Substitutions in an antibody against a GIY-YIG domain protein

How can an antibody cover a greasy patch while accommodating the charges around it? That is the problem posed by this site on a GIY-YIG catalytic domain-containing protein from Eubacteriales, where a strand and a helix present hydrophobic side chains among acidic and basic ones.

Target sequence: MKDKKSKKALRAQYEERTITGGVYVIRNTQSGQILLESTTDLTGSRNRFDFARKTGAGVNLKLQRDWSHLGGDQFEFEVLETLDKSETQTGEAFAEDLEVLEEFWQEKLKDAYFY

Starting antibody Fv: VH: QVQLQESGPGLVAPSQSLSITCTVSGFLLSDHAINWVRQPPGKGLEWLGMIWNTGYTEYNSALKSRLSISKDNSKSQVFLKMNSLHTDDTARYYCARTKLLALVYWGQGTTVTVSS VL: DIVLTQSPASLSASVGETVTITCRASGNIKNRVAWYQQKQGKSPQLLVYYASQLADGVPSRFSGSGSGTQYSLKINSLQPDDFGSYYCQHAGSPWTFGGGTKLEIK

Here is the predicted structure of the unmutated complex.
């Protein structure tokens, strides 16, 4: 019990100190249409999605029309790839790396129905 | 600390199946893609396939009819299965984690010998 | 599928020399190329990603360059620890490796 709790707490502390970005999609499960984005703050982006799903507030502009029609429960947030920021990396260099990943995923999913 | 470790059978007979397990620690399989790479003795690296964090898989075109990659996120394990083994499948098998379109973290590999 | 052709297949050089290994792709790979060093009996280690970005902890005497279909790894001031095999790799669908370059110290 204590050993399991300590390991969970240690992992949570590590994750809070690591800056993690990524590439994700928000999928309209009715139409299959996707919004593909990258972010330097993956936790923040997921939290914004979860908040919008629960409350209807703070919905991404490109999704608002469909969101108001279908409701947030018809949308899913899916992480495609994560990237941790290096200790010595500038924020600008980190953002550039995420742009590289976003371009790769846009090409990989080129046949998808985009917002 | 990111770690990957391969565990396989060592010796397998021709025409049988190979199963290798990649056990990971220091990260979640729901967040990262895992690749499989092999290297026959004295030869170069050959990409076998990958499993994305989502569970979607991709395979080497020449081998895909014999390959299956799967995972169990809760056990932090990725599985490689190869059917219909030939002696040419003798190699060191690696798993590796993808980062920024490259293979940054590698296991130490496990040797599989296909011989009667 | 993209095919990567590495050259030379093998190379002998002296400590202190500068060497260049090339990787030619059968189509435009948009800088999605990585370079690896593999010492005998060891797992490969990443040197360069996205054509020109040096991986963490890699000495600055290693550098990557190129665009389109032509990419290179340059090693300045060869050290004894640099001999081994070098591979380029393309991140695509599918992923592919070059055939490798064996670097031997004279």
């Amino acid at each position: 019990m204590k050993d399991k709790k300590s390991k969970k707490a240690l992992r949570a502390q590590y994750e809070e100190r690591t800056i993690t970005g990524g590439v994700y999609v928000i999928r309209n499960t009715q139409s299959g249409q996707i919004l593909l984005e990258s972010t330097t703050d993956l936790t923040g982006s997921r939290n914004r999605f979860d908040f919008a799903r629960k409350t209807g507030a703070g919905v991404n502009l490109k999704l608002q029309r469909d969101w108001s029609h279908l409701g947030g429960d018809q949308f899913e947030f899916e992480v495609l790839e994560t990237l941790d920021k290096s200790e010595t990396q500038t924020g600008e260099a980190f953002a550039e790396d995420l742009e590289v990943l976003e371009e790769f995923w846009q090409e990989k999913l080129k046949d998808a129905y985009f917002y | 600390q990111v770690q990957l470790q391969e565990s396989g059978p060592g010796l397998v007979a021709p025409s049988q199946s190979l199963s290798i397990t990649c056990t990971v620690s220091g990260f979640l399989l729901s967040d990262h893609a895992i690749n499989w790479v092999r290297q026959p003795p004295g030869k170069g690296l050959e990409w076998l396939g990958m499993i994305w964090n989502t569970g979607y898989t991709e395979y080497n075109s020449a081998l895909k009819s014999r390959l299956s990659i799967s995972k169990d996120n809760s056990k932090s394990q990725v599985f490689l299965k190869m059917n219909s083994l030939h002696t040419d499948d003798t190699a060191r098998y690696y798993c590796a984690r993808t980062k920024l379109l490259a293979l940054v973290y590698w296991g130490q590999g496990t040797t599989v010998t296909v011989s009667s | 599928d993209i095919v990567l052709t590495q050259s030379p297949a093998s190379l002998s050089a002296s400590v202190g020399e500068t060497v260049t290994i090339t990787c030619r792709a059968s189509g435009n790979i948009k800088n999605r190329v990585a370079w690896y060093q593999q010492k005998q009996g060891k797992s490969p280690q990443l040197l360069v990603y996205y054509a020109s970005q040096l991986a963490d902890g890699v000495p600055s005497r290693f550098s990557g360059s190129g665009s389109g279909t032509q990419y290179s790894l340059k090693i300045n001031s060869l050290q004894p620890d640099d001999f081994g095999s070098y591979y380029c790799q393309h991140a695509g669908s599918p992923w592919t490796f070059g055939g490798g370059t064996k670097l031997e110290i004279k």

All structures and binding effects here come from computation, not from measurement. H: and L: mark the antibody's heavy and light chains, each numbered sequentially, and residues without a prefix belong to the target. Each variant is made from, and compared with, the best design so far, called the parent.

1. What does L:Y50T/L:S93N do to predicted affinity? It leaves it about unchanged, and the parent stays. In CDR-L2, L:Tyr50 rests on Val100, which threonine only grazes. In CDR-L3, asparagine drops the hydrogen bond from L:Ser93 to Lys108. H:Asp31 also stops packing against Thr82, so none of these contacts seems essential here.

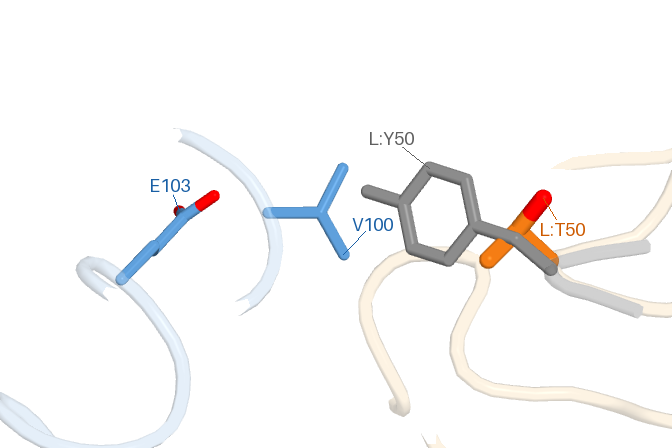
L:Y50T near Val100 and Glu103, with the old side chain gray, the new one orange and target residues blue. Throughout, dashed lines are the polar contacts of just the one model drawn; only those that persist from model to model count as bonds in the text.

2. Would H:K99R make a stronger or a weaker candidate for binding? Stronger, by prediction, and it becomes the parent. Arginine keeps this CDR-H3 position against Leu83 and adds a hydrogen bond to the backbone of Asp84. Its longer side chain and multiple donors probably reach a partner that lysine misses, while preserving the charge.

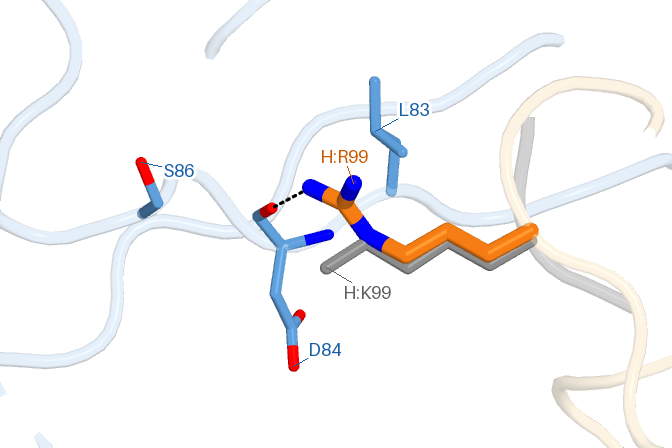
H:K99R with Leu83, Asp84 and Ser86.

3. Is H:T54L/H:L100F predicted to bind better, worse or the same? Better, and both substitutions carry forward. H:Phe100 retains leucine's contacts with Leu83, Asp97 and Leu101 and adds Val100, plausibly covering more hydrophobic surface. In CDR-H2, H:Leu54 lies against Val79, whereas threonine met Glu78. L:Lys30 also gains a salt bridge to Glu103. The credit cannot be divided between the two substitutions.

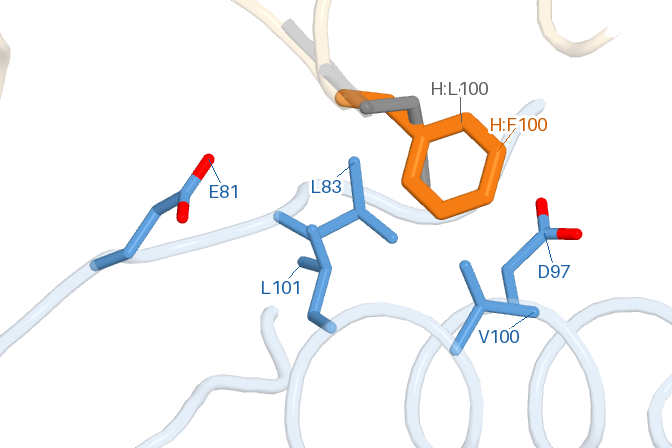
H:L100F with Leu83, Asp97, Val100 and Leu101.

4. Is modelled binding tighter or looser after L:Q53N/L:S93Y? Much looser. L:Asn53 finds a hydrogen bond to Thr88, where glutamine had no lasting contact. L:Tyr93 leaves Lys108 to bond with Glu81 and press on Leu101 and Phe104. The antibody shifts, gaining contacts through H:Tyr56 and H:Thr57, but H:Asp31 loses its backbone bond to Thr82 and H:Arg99 lets go of Leu83 and Asp84. The new contacts apparently fail to repay that lost hold.

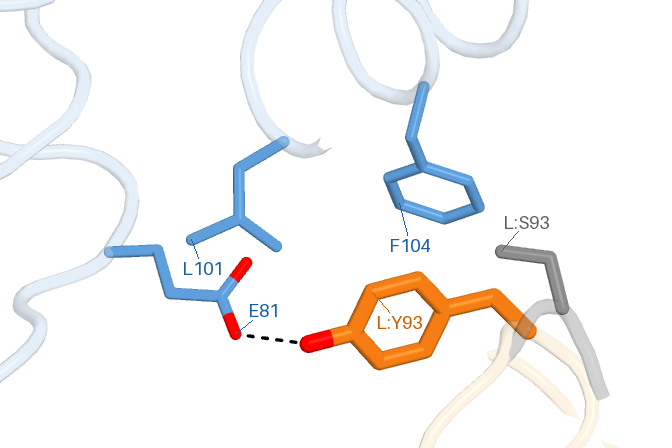
L:S93Y with Glu81, Leu101 and Phe104, the old binder overlaid on the new pose.

5. What does L:S93L do to expected affinity? It lowers it sharply. Leucine trades serine's bond to Lys108 for packing on Phe104. The antibody moves, breaking the links from H:Asp31 to Thr82 and from L:Lys30 to Glu103. Since the asparagine variant lost the Lys108 bond without penalty, the likelier trouble is a larger hydrophobic side chain that draws the interface out of register.

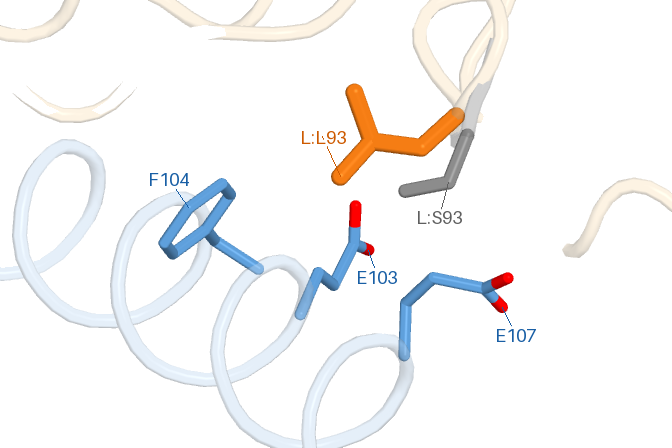
L:S93L with Glu103, Phe104 and Glu107, the old binder overlaid on the new pose.

6. Would L:K30R/L:Y50E be a stronger or a weaker binder? Far weaker, the prediction suggests. In CDR-L1, L:Lys30 pairs with both Glu103 and Glu107, while arginine keeps only Glu107. L:Glu50 still lies on Val100, as tyrosine did, but brings a negative charge close to Asp97. Repulsion and the lost salt bridge may both contribute.

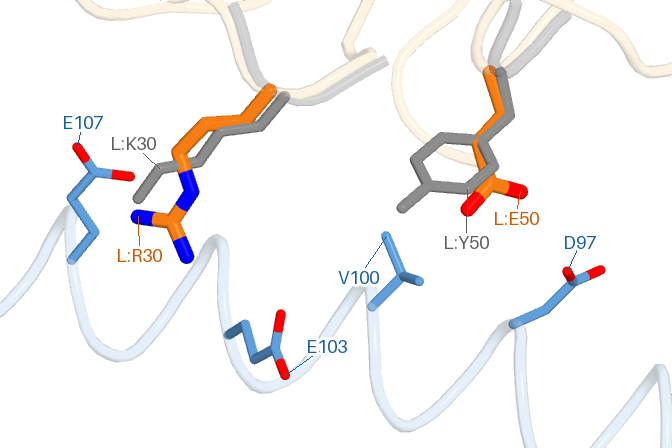
L:K30R/L:Y50E with Asp97, Val100, Glu103 and Glu107.

7. Does H:D31N come out better, worse or the same in predicted binding? About the same, so the parent stands. Asparagine gives up the salt bridge that H:Asp31 makes from CDR-H1 to Arg11, but preserves the backbone hydrogen bond to Thr82. The charge seems dispensable, perhaps because water competes well for such a pairing.

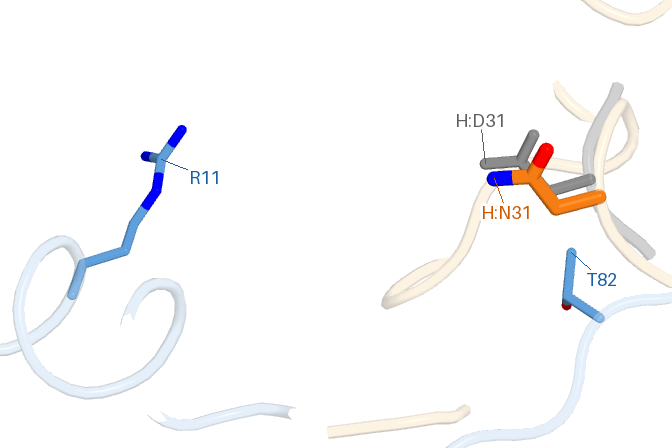
H:D31N with Arg11 and Thr82.

8. Tighter or looser predicted binding after H:L101K/L:D56V? Much looser, with no reliable placement of the antibody. In the parent, H:Leu101 of CDR-H3 nestles against the target's Leu101 and Phe104, while L:Asp56 makes no persistent contact. Burying lysine's charge on that greasy surface is the likelier problem, though the pair does not isolate it.

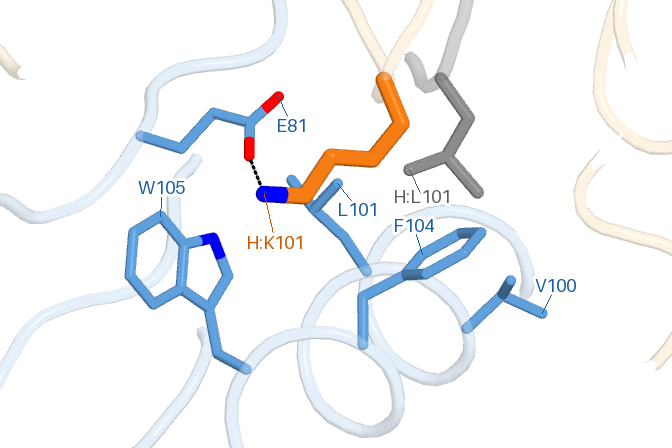
H:L101K with the target's Val100, Leu101, Phe104 and Trp105.

9. What does L:A91Y/L:S93Y do to computed affinity? It cuts it severely, and the bound arrangement becomes uncertain. The parent's L:Ala91 just brushes Phe104, and L:Ser93 bonds to Lys108. Two aromatic rings in place of these small side chains may crowd CDR-L3 against the helix, but there are no dependable new contacts to confirm this.

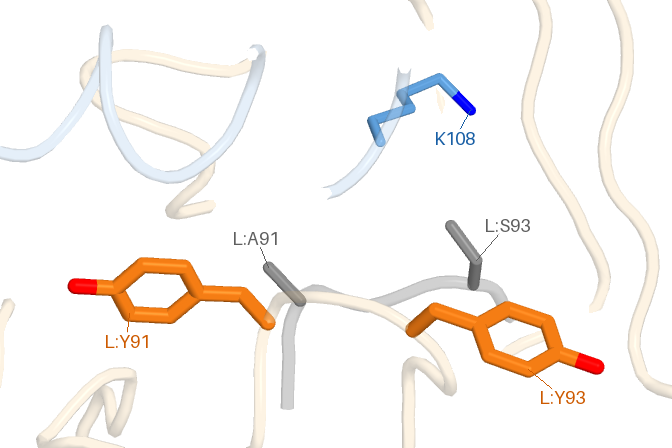
L:A91Y/L:S93Y with Lys108.

10. Would H:R99P/L:Y50V be expected to bind more strongly or more weakly? Far more weakly. Proline still touches Leu83 but cannot donate arginine's hydrogen bond to Asp84, and valine loses tyrosine's contact with Val100. H:Phe100 gains a backbone bond to Glu81, yet three contacts go: H:Asp31 with Thr82, H:Trp52 with Phe104 and L:Lys30 with Glu103. Proline's constrained backbone may reshape CDR-H3, although both substitutions could matter.

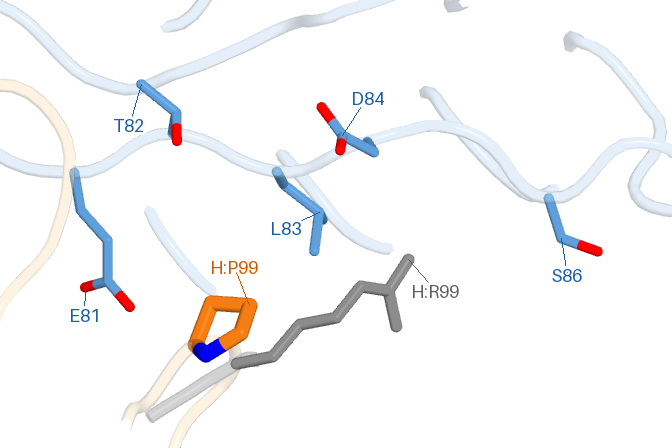
H:R99P with Glu81, Thr82, Leu83 and Asp84.

11. Is H:L101V/L:S93R a better, worse or equal binder by prediction? Much worse, and no trustworthy complex emerges. Valine is hydrophobic but may be too short to reproduce leucine's fit against the target's Leu101 and Phe104. Arginine puts bulk and positive charge where serine bonded to the positive Lys108. Either could be responsible.

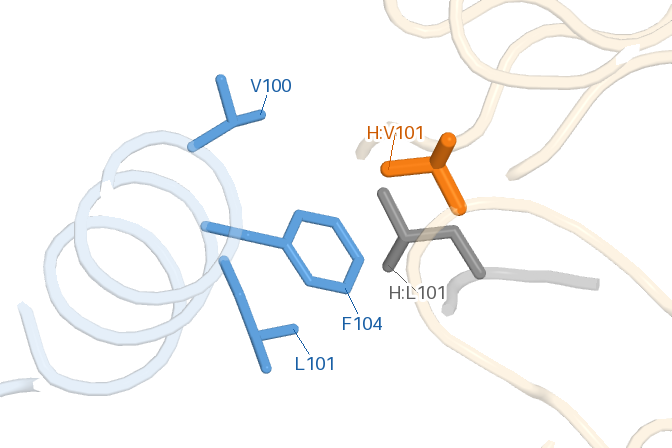
H:L101V with the target's Val100, Leu101 and Phe104.

12. Is computed binding tighter or looser after H:D31W/H:L101E? Far looser, with the antibody's position unresolved. Tryptophan removes the salt bridge to Arg11 and adds bulk beside the backbone bond to Thr82. Glutamate puts a charge where leucine met the target's Leu101 and Phe104. Losing the Arg11 pairing was harmless with asparagine, so suspicion falls on the ring's size or the buried acid.

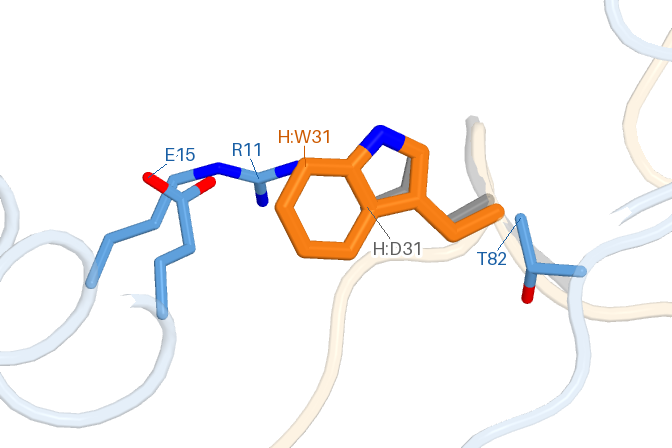
H:D31W with Arg11, Glu15 and Thr82, the variant overlaid on the earlier design's pose.

13. What does H:F100D/L:S93N do to modelled affinity? It lowers it greatly. Aspartate abandons phenylalanine's broad hydrophobic seat and only skims Thr82, Leu83 and Asp84, while L:Asn93 merely brushes Lys108. The antibody slips, detaching H:Arg99 from Leu83 and Asp84 and breaking the H:Asp31 bond to Thr82. L:S93N was tolerated earlier, which points toward the aspartate, a poor chemical match for a greasy patch bordered by acids.

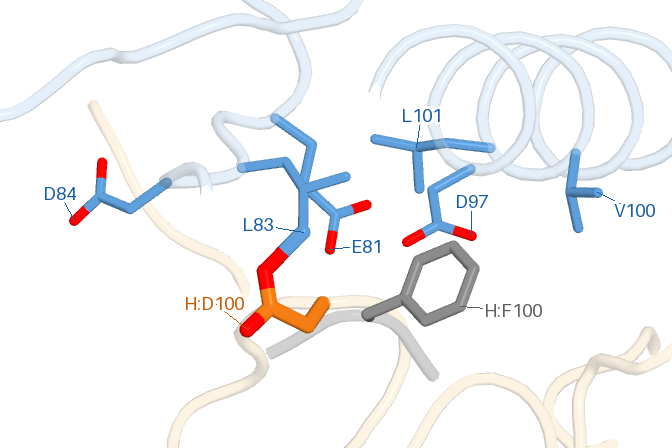
H:F100D with Leu83, Asp84, Asp97, Val100 and Leu101.

14. Would H:N53L/H:Y56M make a stronger or a weaker candidate? Stronger in predicted binding, and it becomes the parent. H:Leu53 exchanges asparagine's hydrogen bond to the Val79 backbone for packing on Leu80 and Glu81. H:Met56 settles against Trp105, whereas tyrosine only grazed Arg27. Together they probably let CDR-H2 bury more nonpolar surface across strand and helix, though neither is tested alone.

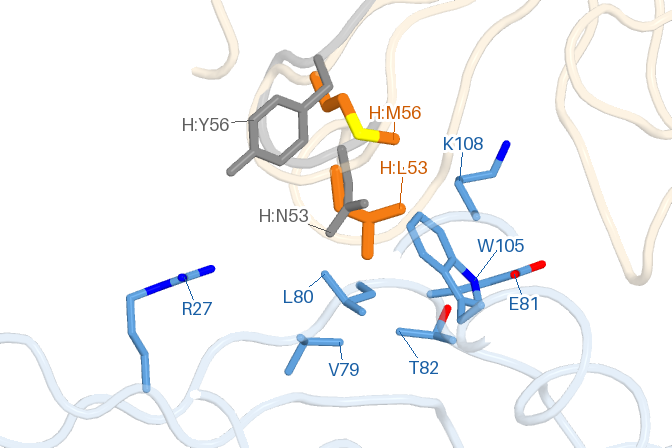
H:N53L/H:Y56M with Arg27, Val79, Leu80, Glu81 and Trp105.

15. Is predicted binding better, worse or the same with H:F100H/L:S93Y? Much worse, with no dependable binding geometry. Histidine offers a smaller, more polar ring where phenylalanine covered Leu83, Asp97, Val100 and Leu101. Tyrosine again displaces the serine that bonds to Lys108. Both earlier L:Tyr93 variants also fared badly, so histidine cannot be singled out.

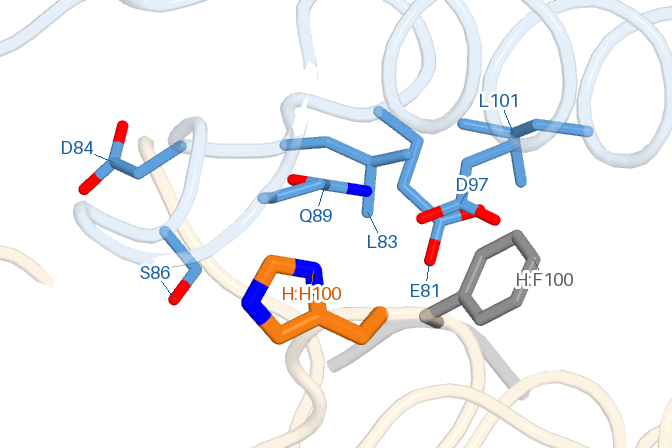
H:F100H with Glu81, Leu83, Asp97 and Leu101.

16. Tighter or looser expected binding after H:S30E/H:M56V? Neither, really, and the parent is kept. H:Glu30 forms salt bridges with Lys7 and Arg11, where serine had no stable partner, while H:Val56 loses methionine's contact with Trp105. A gain may cancel a loss, or both may matter little.

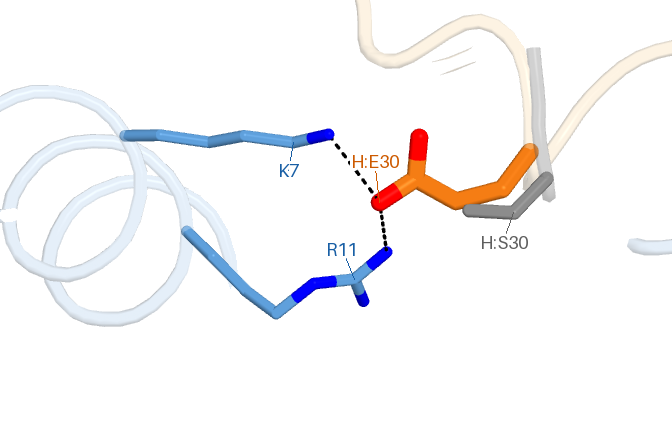
H:S30E with Lys7 and Arg11.

17. What does H:E58D do to predicted affinity? It leaves it essentially unchanged, and glutamate stays. The shorter acid still makes the salt bridge from CDR-H2 to Lys108, whose flexible side chain can probably adapt. L:Ser93 loses its bond to that lysine, another sign that this bond contributes little.

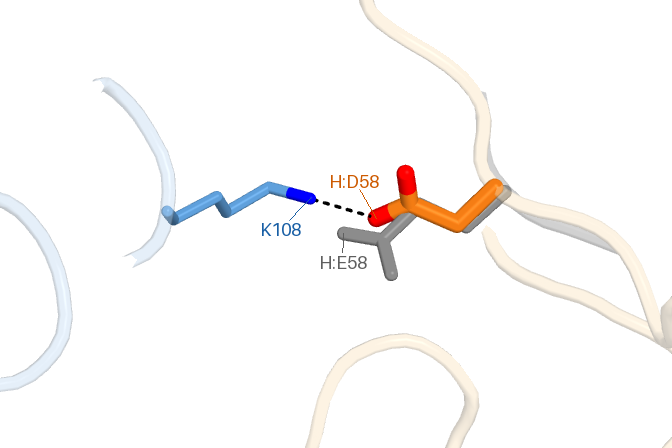
H:E58D with Lys108.

18. Would H:F100Y/L:S93I be a stronger or a weaker binder? Far weaker, by prediction. Tyrosine keeps only Leu83 among phenylalanine's partners, and isoleucine leans on Lys108 instead of hydrogen bonding to it. L:Tyr50 gains packing and a hydrogen bond with Asp97, but H:Trp52 loses Glu81 and L:Lys30 loses Glu103. The added hydroxyl may fit the hydrophobic patch poorly, and isoleucine may repeat leucine's problem in CDR-L3.

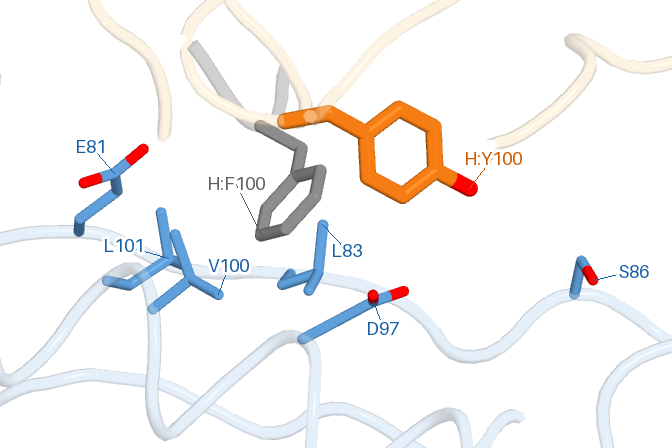
H:F100Y with Leu83, Asp97, Val100 and Leu101.

The best design overall is variant 14, carrying H:N53L/H:T54L/H:Y56M/H:K99R/H:L100F. It is predicted to bind far better than the starting antibody, and its interface is modelled with confidence.

Final sequence: VH: QVQLQESGPGLVAPSQSLSITCTVSGFLLSDHAINWVRQPPGKGLEWLGMIWLLGMTEYNSALKSRLSISKDNSKSQVFLKMNSLHTDDTARYYCARTRFLALVYWGQGTTVTVSS VL: DIVLTQSPASLSASVGETVTITCRASGNIKNRVAWYQQKQGKSPQLLVYYASQLADGVPSRFSGSGSGTQYSLKINSLQPDDFGSYYCQHAGSPWTFGGGTKLEIK

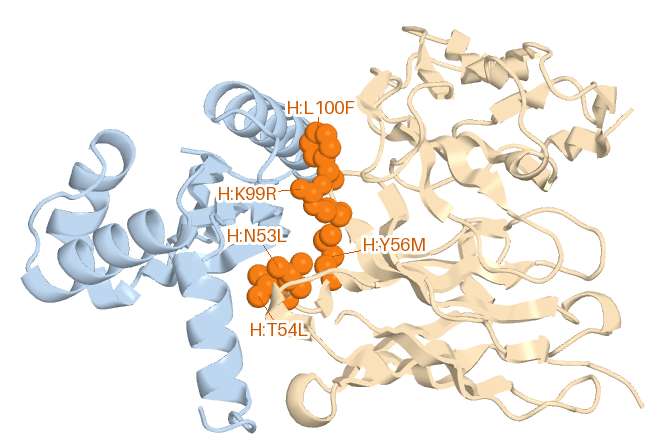
The final complex, with the target pale blue, the binder pale orange and side chains that differ from the start as orange spheres.

What does this target want from a binder? The predictions favor a hydrophobic center, with H:Phe100 over Leu83, Val100 and Leu101, and H:Leu101 against Leu101 and Phe104. H:Trp52 spans Glu81, Phe104, Trp105 and Lys108. Beside it, nonpolar side chains extend the cover: H:Leu53 on Leu80 and Glu81, H:Leu54 now on Glu78, and the more replaceable H:Met56 on Trp105.

Around that center, they favor hydrogen bonds to the strand, from H:Arg99 to the Asp84 backbone and from the H:Asp31 backbone to Thr82, with asparagine serving equally well at H:31. Charges are complementary: L:Lys30 and L:Arg32 face the helix's glutamates, and either acid at H:58 meets Lys108.

The predictions argue most directly against a large hydrophobic side chain at L:93, where serine or asparagine fits. From paired substitutions, and so less certainly, they also discourage polar or smaller residues at H:100 and H:101, proline at H:99 and an acid near Asp97. New contacts appear to be a poor bargain when they move the antibody off its existing hold on the strand and helix.